Side-chain swaps in a minibinder against Smal_0052

The starting design was a helical minibinder of 65 residues, modelled with its second helix lying against the UPF0502 protein Smal_0052 of Stenotrophomonas maltophilia. All structures and binding effects described here were computed, not measured.

Target sequence: MTDSTQTPDIPLLDAVQARLLGCLVEKEATTPDTYPLTVNAAQSAANQKTAREPVMNIDAGGVQHALRQLETLGLARQHFSSRADRYEHRLQAALDLTRQQTVLLAQLLLRGPQTLGELVTRSERLHRFADADEARHAIERLQQRALLVVLPRASGQREDRYMHLLCGEVDGAALAAKYASSGGGSEAADPGLAERVAQLEAAVAELQAQLAELRG

Starting design: MSEERREIRENIPRELRFQFILAYRQYRRRGGRASREDRRIFERIRRAARDPREFERALRRLLRQ

The two are predicted to dock like this:
Amino acid sequence: MTDSTQTPDIPLLDAVQARLLGCLVEKEATTPDTYPLTVNAAQSAANQKTAREPVMNIDAGGVQHALRQLETLGLARQHFSSRADRYEHRLQAALDLTRQQTVLLAQLLLRGPQTLGELVTRSERLHRFADADEARHAIERLQQRALLVVLPRASGQREDRYMHLLCGEVDGAALAAKYASSGGGSEAADPGLAERVAQLEAAVAELQAQLAELRG
Amino acid sequence: MSEERREIRENIPRELRFQFILAYRQYRRRGGRASREDRRIFERIRRAARDPREFERALRRLLRQ
């Protein structure tokens, strides 16, 4: 028996707060010219259809509320500007993390459970790991600090998946079960590589068309 | 119970609140044993607390629960 009343009155992150924290870390690294982010930029980042799992549809009020809650937790800081509120993350400072650890946690905040290989690949725009050992060492340090957990392997999986603990405890068995029916891969759409390339090419073409309309 | 938690919350600088929550939860999961990391975190917070002695006393009471 565990007691649900043991926790301090200080709250943990909800899903929207976790998403926004990850977005701030990502955009600091990938689009520094637009960082710190306005509420509107943070909303666009949080609602992206790529690099986000799950895809969300958070309105501006919900984004602003979550950013203010992150500030009260010491995980974000509002810039004092007369023109627009802008927010920067404080994740690395607040938890005394290395950059490698910060980037790995951000990926987990944005996409949920991931293998080491997925984390390394998906982090390239934020931090390029020199090799898998660099990432493994950062994961081990985060585990030692109880900031992430390894999930039990589902049947058919060859690699461990990791999940952050910034929203509290995770039901490792329930999360692992989501990946069991997939046969251990994000390639569930068999025979999927050519099909995924075609889908990505179509998405790129659509984005290029949208960009041309805005510029024209 | 809630008095100790209130006193601790009021003493913790905003920037350290989340780190405290995580450290406290891990302390409870370990059955009341502070790791070196937990002790380092609690000491960092004590040094930054508005009233370090009040924080330390409240923390001791909280950890005994």
């Amino acid at each position: 028996m565990t007691d649900s009343t043991q926790t301090p009155d200080i709250p943990l992150l909800d899903a929207v707060q976790a998403r926004l924290l990850g977005c701030l870390v990502e955009k600091e690294a990938t689009t520094p010219d637009t960082y710190p982010l306005t509420v509107n930029a943070a909303q666009s980042a949080a609602n992206q259809k790529t690099a986000r799992e799950p895809v969300m549809n958070i309105d501006a009020g919900g984004v602003q509320h979550a950013l203010r809650q992150l500030e009260t937790l010491g995980l974000a800081r509002q810039h004092f500007s007369s023109r627009a509120d802008r927010y920067e993350h404080r994740l690395q400072a607040a938890l005394d993390l290395t950059r490698q650890q910060t980037v790995l946690l951000a990926q987990l905040l944005l996409r949920g459970p991931q293998t080491l290989g997925e984390l390394v690949t998906r982090s390239e725009r934020l931090h390029r790991f020199a090799d898998a050992d660099e990432a493994r060492h950062a994961i081990e340090r985060l585990q030692q600090r109880a900031l992430l957990v390894v999930l039990p392997r589902a049947s058919g999986q060859r690699e461990d998946r990791y999940m952050h603990l910034l929203c509290g405890e995770v039901d490792g068995a329930a999360l692992a079960a989501k990946y069991a029916s997939s046969g251990g891969g994000s390639e569930a759409a068999d025979p999927g590589l050519a099909e995924r390339v075609a889908q990505l090419e179509a998405a790129v073409a659509e984005l290029q068309a949208q960009l041309a309309e805005l510029r024209g | 119970m809630s008095e100790e938690r209130r006193e601790i919350r009021e003493n913790i600088p905003r920037e350290l609140r989340f780190q405290f929550i995580l450290a406290y939860r891990q302390y409870r999961r370990r059955g009341g044993r502070a790791s070196r990391e937990d002790r380092r975190i609690f000491e960092r917070i004590r040094r930054a607390a508005r009233d370090p002695r009040e924080f330390e006393r409240a923390l001791r009471r909280l950890l005994r629960q």

Binder Phe18 sat among target Leu12, Leu13, Leu75, Leu95 and Leu166. Beside it, binder Ile21 met target Ile10 and Leu12, and binder Leu22 met target Leu95, Leu147 and Leu166. Polar contacts bordered this hydrophobic patch: binder Arg17 hydrogen-bonded to the backbone of target Thr72, while binder Arg29 and Glu37 formed salt bridges with target Glu169 and Arg145, respectively. Each step below made swaps in the best design so far, called the parent.

Swapping Arg9 to Tyr and Leu22 to Ala in the binder was expected to lower affinity for the target. Arg9 had no lasting contact, whereas Leu22 had rested against the target's leucines. The variant could not be placed reliably, so its contacts were unknown. Alanine probably left that hydrophobic surface poorly covered, although the swaps were not tested separately. The parent was kept.

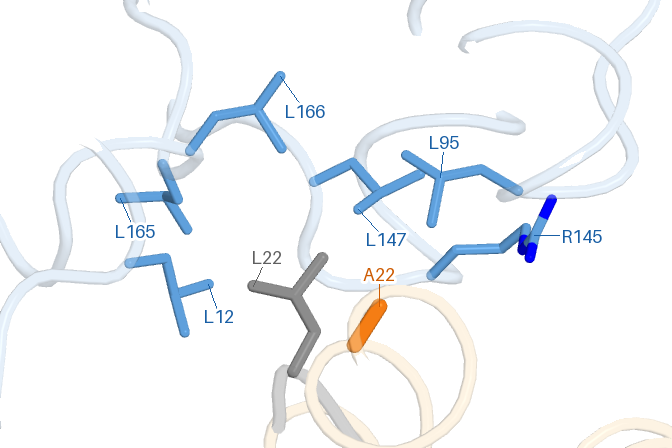
Binder Leu22 to Ala, with the old side chain in gray, the new one in orange, and target Leu12, Leu95, Arg145, Leu147, Leu165 and Leu166 in blue. Here and below, any dashes link polar atoms that lie close in one sampled model; a bond that most other predictions lack is treated as absent in the text.

For the binder carrying Arg5 to Leu and Arg30 to Ala, predicted association with the target was slightly favored over the parent. Arg5 had leaned on target Pro8 and Arg30 had grazed target Gln144, but neither replacement held a steady contact. Binder Arg25 gained a hydrogen bond to the backbone of target Leu165, so the small benefit may have been indirect. Both swaps were carried forward.

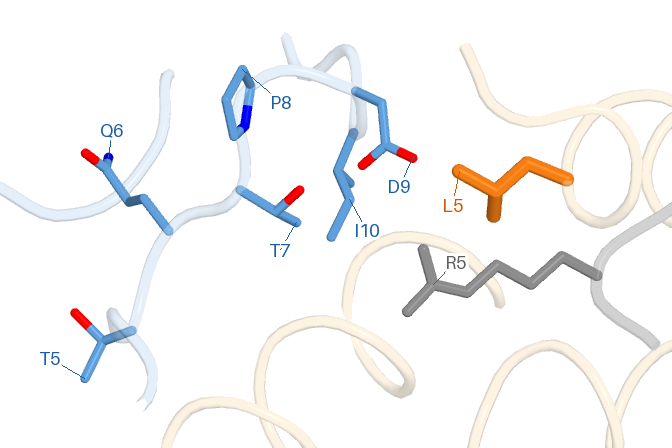
Binder Arg5 to Leu, beside the target stretch from Thr5 to Ile10.

Swapping binder Arg28 to Tyr was predicted to weaken binding greatly. Arg28 had no stable partner on the target, and the variant had no trustworthy bound arrangement, so the contacts did not explain the loss. The swap was dropped.

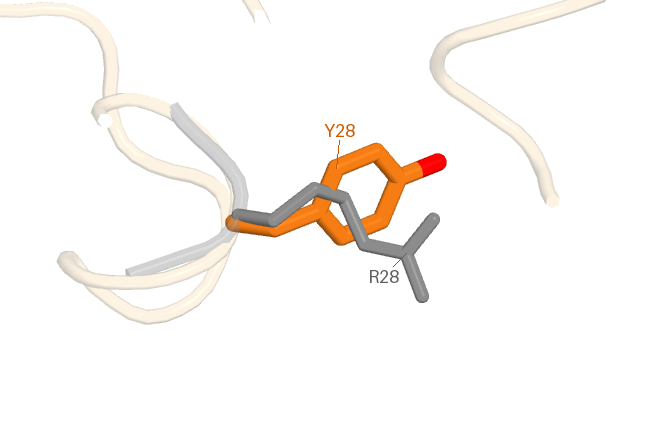
Binder Arg28 to Tyr, with the old binder laid onto the new pose and no target residue near enough to draw.

Given Gln26 to Arg in the binder, the variant was expected to surpass the parent in binding the target. Glutamine had only brushed target Ala146, while arginine settled against it, plausibly because its longer side chain reached farther. Elsewhere, binder Arg14 gained contact with target Gly74, and binder Arg25 lost its hydrogen bond to target Leu165. This variant became the parent.

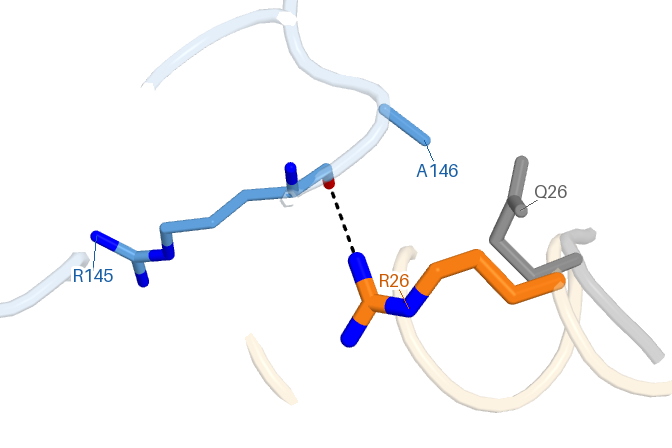
Binder Gln26 to Arg, with target Arg145 and Ala146.

The next step swapped binder Arg29 to Glu; relative to the parent, predicted binding was about unchanged. Glutamate still lay against target Glu169, but a salt bridge had given way to neighboring like charges. An exposed salt bridge can be worth little in water, and new contacts from binder Met1 and Leu5 around target Asp9 and Ile10 may also have offset the cost. Arg29 stayed.

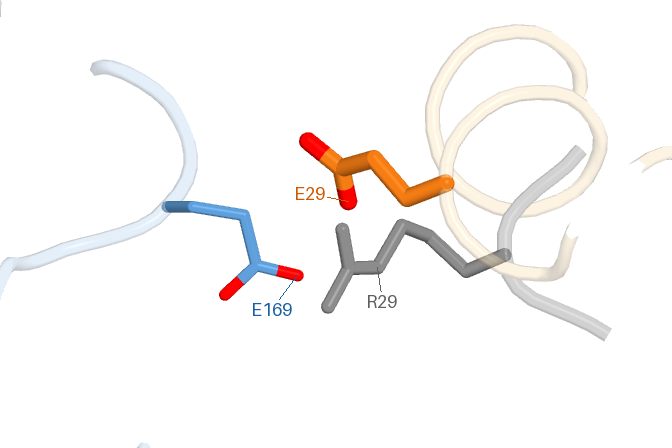
Binder Arg29 to Glu, with target Glu169.

Together, Arg9 to Leu and Tyr24 to Phe in the binder were expected to raise affinity. Position 9 exchanged a faint contact with target Thr72 for an equally faint one with target Pro11. The ring at position 24 rested on target Ile10 with or without its hydroxyl, and binder Arg14 lost its packing against target Gly74. Less polar side chains may have suited the nonpolar Ile10 and Pro11, though this step could not divide the credit. Both swaps entered the parent.

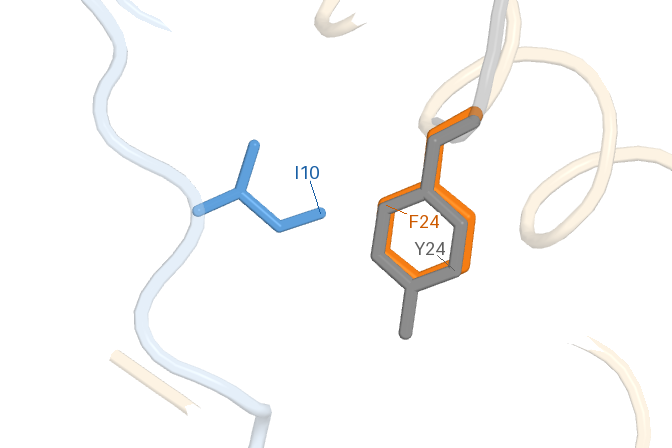
Binder Tyr24 to Phe, with target Ile10.

For the binder carrying Glu37 to Gln, modelled association was on par with the parent. Glu37 no longer held its original salt bridge to target Arg145, and glutamine only skimmed that residue, which suggested that the charge was dispensable. Binder Gln19 and Arg28 gained hydrogen bonds to target Ala94 and Thr7, while binder Leu5 and Arg17 lost packing against target Pro11 and Leu73. The swap was not retained.

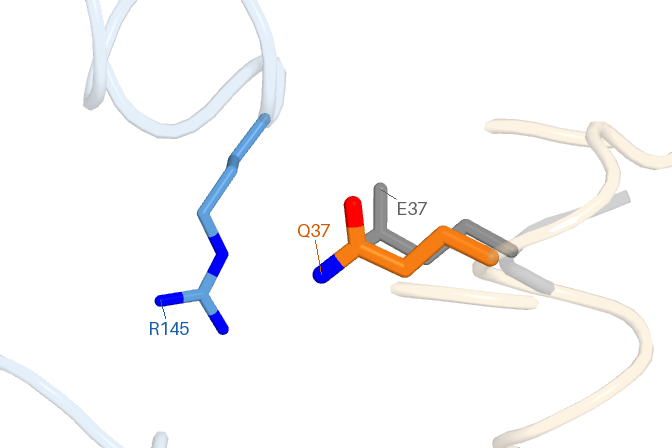
Binder Glu37 to Gln, with target Arg145.

Swapping binder Leu5 to Lys and Arg26 to Glu sharply weakened predicted binding. In the parent, Leu5 lay against target Pro11, and Arg26 touched target Ala146 and hydrogen-bonded to the backbone of target Arg145. No dependable placement emerged for the variant. Glutamate cannot donate a hydrogen bond as arginine does, and lysine puts a charge at a nonpolar contact, so either swap could have been responsible. Neither was kept.

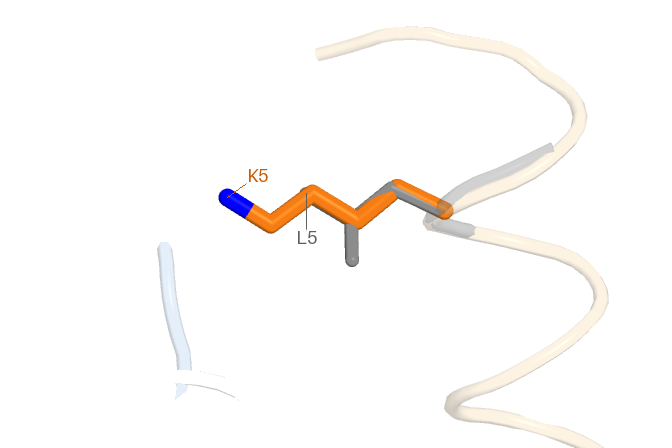
Binder Leu5 to Lys, with the old binder overlaid on the new pose and no target residue within drawing range.

Given Leu9 to Arg and Ile21 to Leu, the binder was expected to roughly equal the parent in binding the target. Position 9 lost its light touch on target Pro11, and position 21 shifted from target Pro11 and Leu12 to Ile10. Binder Met1 and Leu5 also left Pro11, but binder Leu22, Arg26 and Arg28 gained contacts with target Leu147, Arg145 and Thr7, respectively. Gains and losses apparently balanced, and the parent stood.

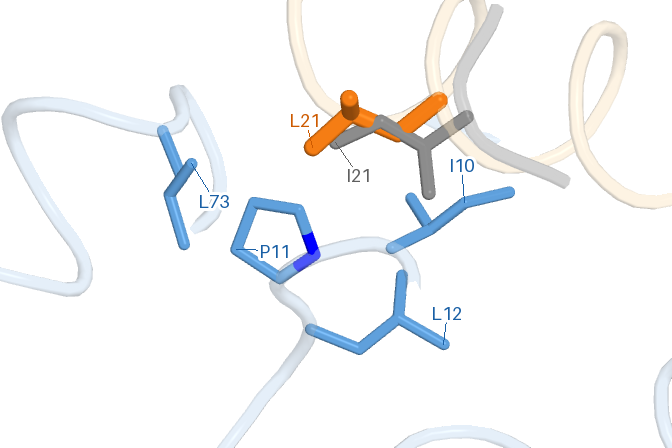
Binder Ile21 to Leu, with target Ile10, Pro11, Leu12 and Leu73.

Another step swapped binder Gln19 to Met; relative to the parent, computed binding improved. Glutamine had made only glancing contact with target Ala94 and Leu95, whereas methionine nestled against Leu95. A flexible, nonpolar side chain probably covered this leucine better than an amide could. A salt bridge also appeared between binder Arg44 and target Asp96. Met19 was carried forward.

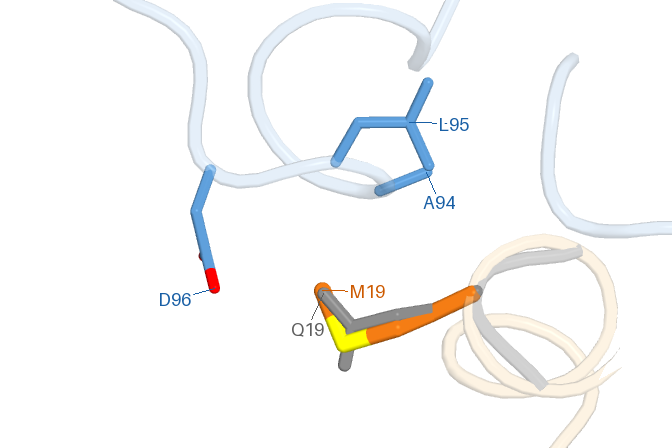
Binder Gln19 to Met, with target Ala94, Leu95 and Asp96.

Arg14 to Pro and Leu63 to Arg in the binder were together expected to lower affinity. Both side chains at position 14 merely skirted target Glu71 through Gly74, and position 63 had no steady contact in either form. Elsewhere, binder Met1, Ile21 and Arg25 lost packing against target Pro11, Leu12 and Ile10, although hydrogen bonds formed to target Leu73 and Ser4. Either swap may have altered the binder's shape or seating. The parent was retained.

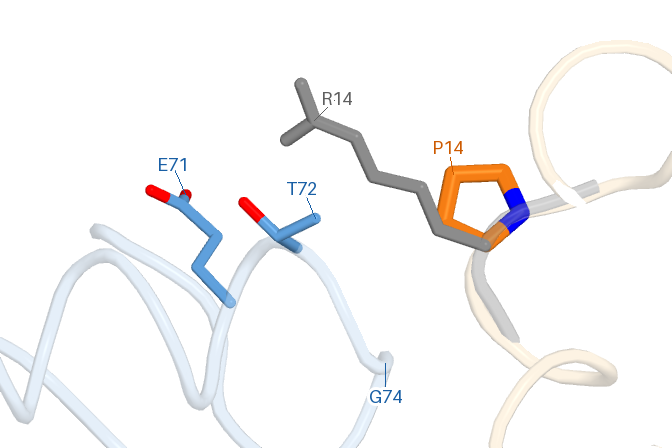
Binder Arg14 to Pro, with target Glu71, Thr72 and Gly74.

For the binder carrying Arg17 to Asn and Arg25 to Val, predicted association was about level with the parent. Asn17 preserved both the hydrogen bond to the backbone of target Thr72 and the contact with target Leu73. Val25 gave up arginine's hydrogen bonds to the backbone of target Ala146 and Leu165, but stayed on target Ile10 and reached Leu12. Binder Phe18 traded its contact with target Leu95 for packing and a backbone hydrogen bond with Leu73. The new contacts may have made up for the lost ones, but neither swap was adopted.

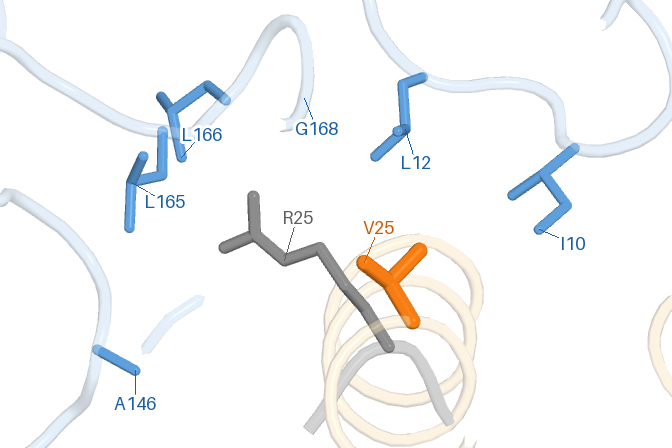
Binder Arg25 to Val, with target Ile10, Leu12, Ala146, Leu165, Leu166 and Gly168.

Given Arg14 to Gln and Phe18 to Trp, the binder was expected to fall far short of the parent in binding the target. Arg14 had been marginal at the interface, while Phe18 had occupied the middle of the target's leucine cluster. The variant could not be positioned with confidence. The larger indole ring likely fitted poorly among the leucines, although that swap was never tried alone. Both were discarded.

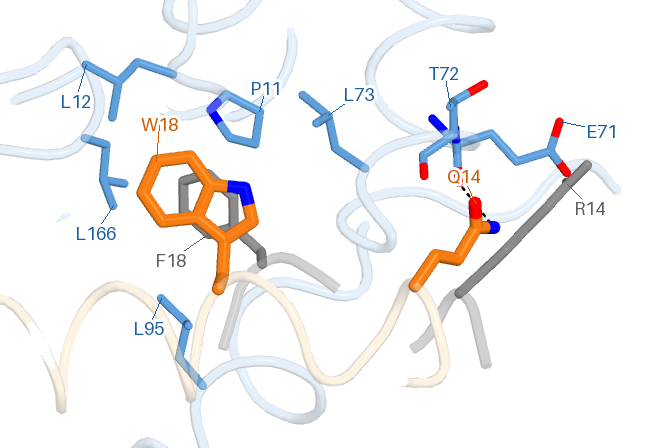
Binder Phe18 to Trp and Arg14 to Gln, with target Pro11, Leu12, Glu71, Thr72, Leu73, Leu95 and Leu166.

Swapping binder Leu9 to Arg, this time alone, was predicted to weaken binding. Leucine had scarcely reached target Pro11, whereas arginine made a salt bridge with target Asp3 and hydrogen bonds to target Thr5 and Thr72. However, binder Met1 moved from Pro11 to target Thr5 and Gln6, and binder Arg26 lost its hydrogen bond to target Arg145. Contacts with the target's presumably flexible tail may have been poor compensation. Since the same swap had been tolerated alongside Ile21 to Leu in an earlier parent, its cost seemed to depend on context. Leu9 stayed.

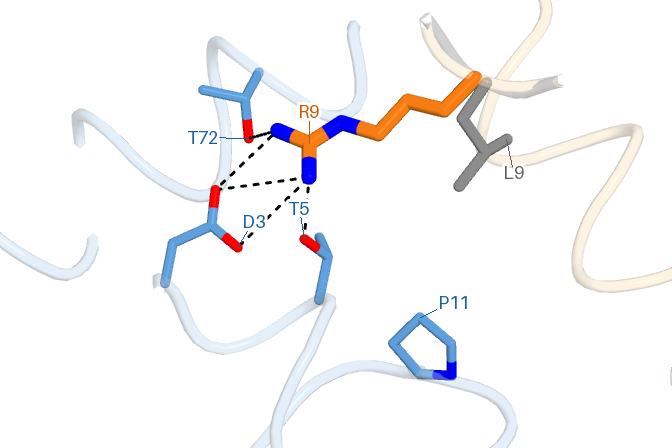
Binder Leu9 to Arg, with target Asp3, Thr5, Pro11 and Thr72.

The best design overall combined Arg5 to Leu, Arg9 to Leu, Gln19 to Met, Tyr24 to Phe, Gln26 to Arg and Arg30 to Ala. It was predicted to bind far better than the starting design, and its interface was modelled with confidence.

Final design: MSEELREILENIPRELRFMFILAFRRYRRAGGRASREDRRIFERIRRAARDPREFERALRRLLRQ

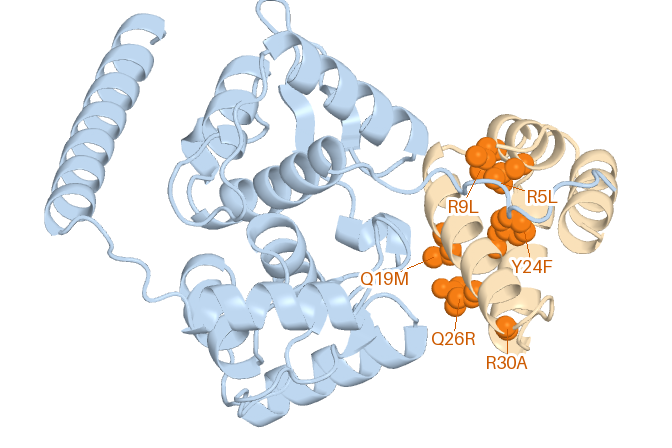
The whole final complex, with the target in pale blue, the binder in pale orange and the side chains that differ from the start as orange spheres.

Against this target, the predictions favored a binder whose second helix presented a nonpolar face: Phe18 in the target's leucine cluster, Met19 and Leu22 against target Leu95, and Ile21 and Phe24 along target Ile10 to Leu12. Leucines at binder positions 5 and 9 lay nearby, beside target Pro11. At the rim, the predictions favored arginine at binder position 26, reaching target Ala146 and the backbone of Arg145, and accepted either arginine or asparagine at position 17 as a hydrogen-bond donor to target Thr72. Binder positions 21, 25, 29 and 37 also tolerated the alternatives tried.

The predictions argued against tyrosine at binder position 28 and against restoring arginine alone at position 9. With less certainty, because each came paired with another swap, they also argued against enlarging Phe18, shrinking Leu22, reversing the charge of Arg26, placing proline at position 14, or giving Leu5 or Leu63 a positive charge.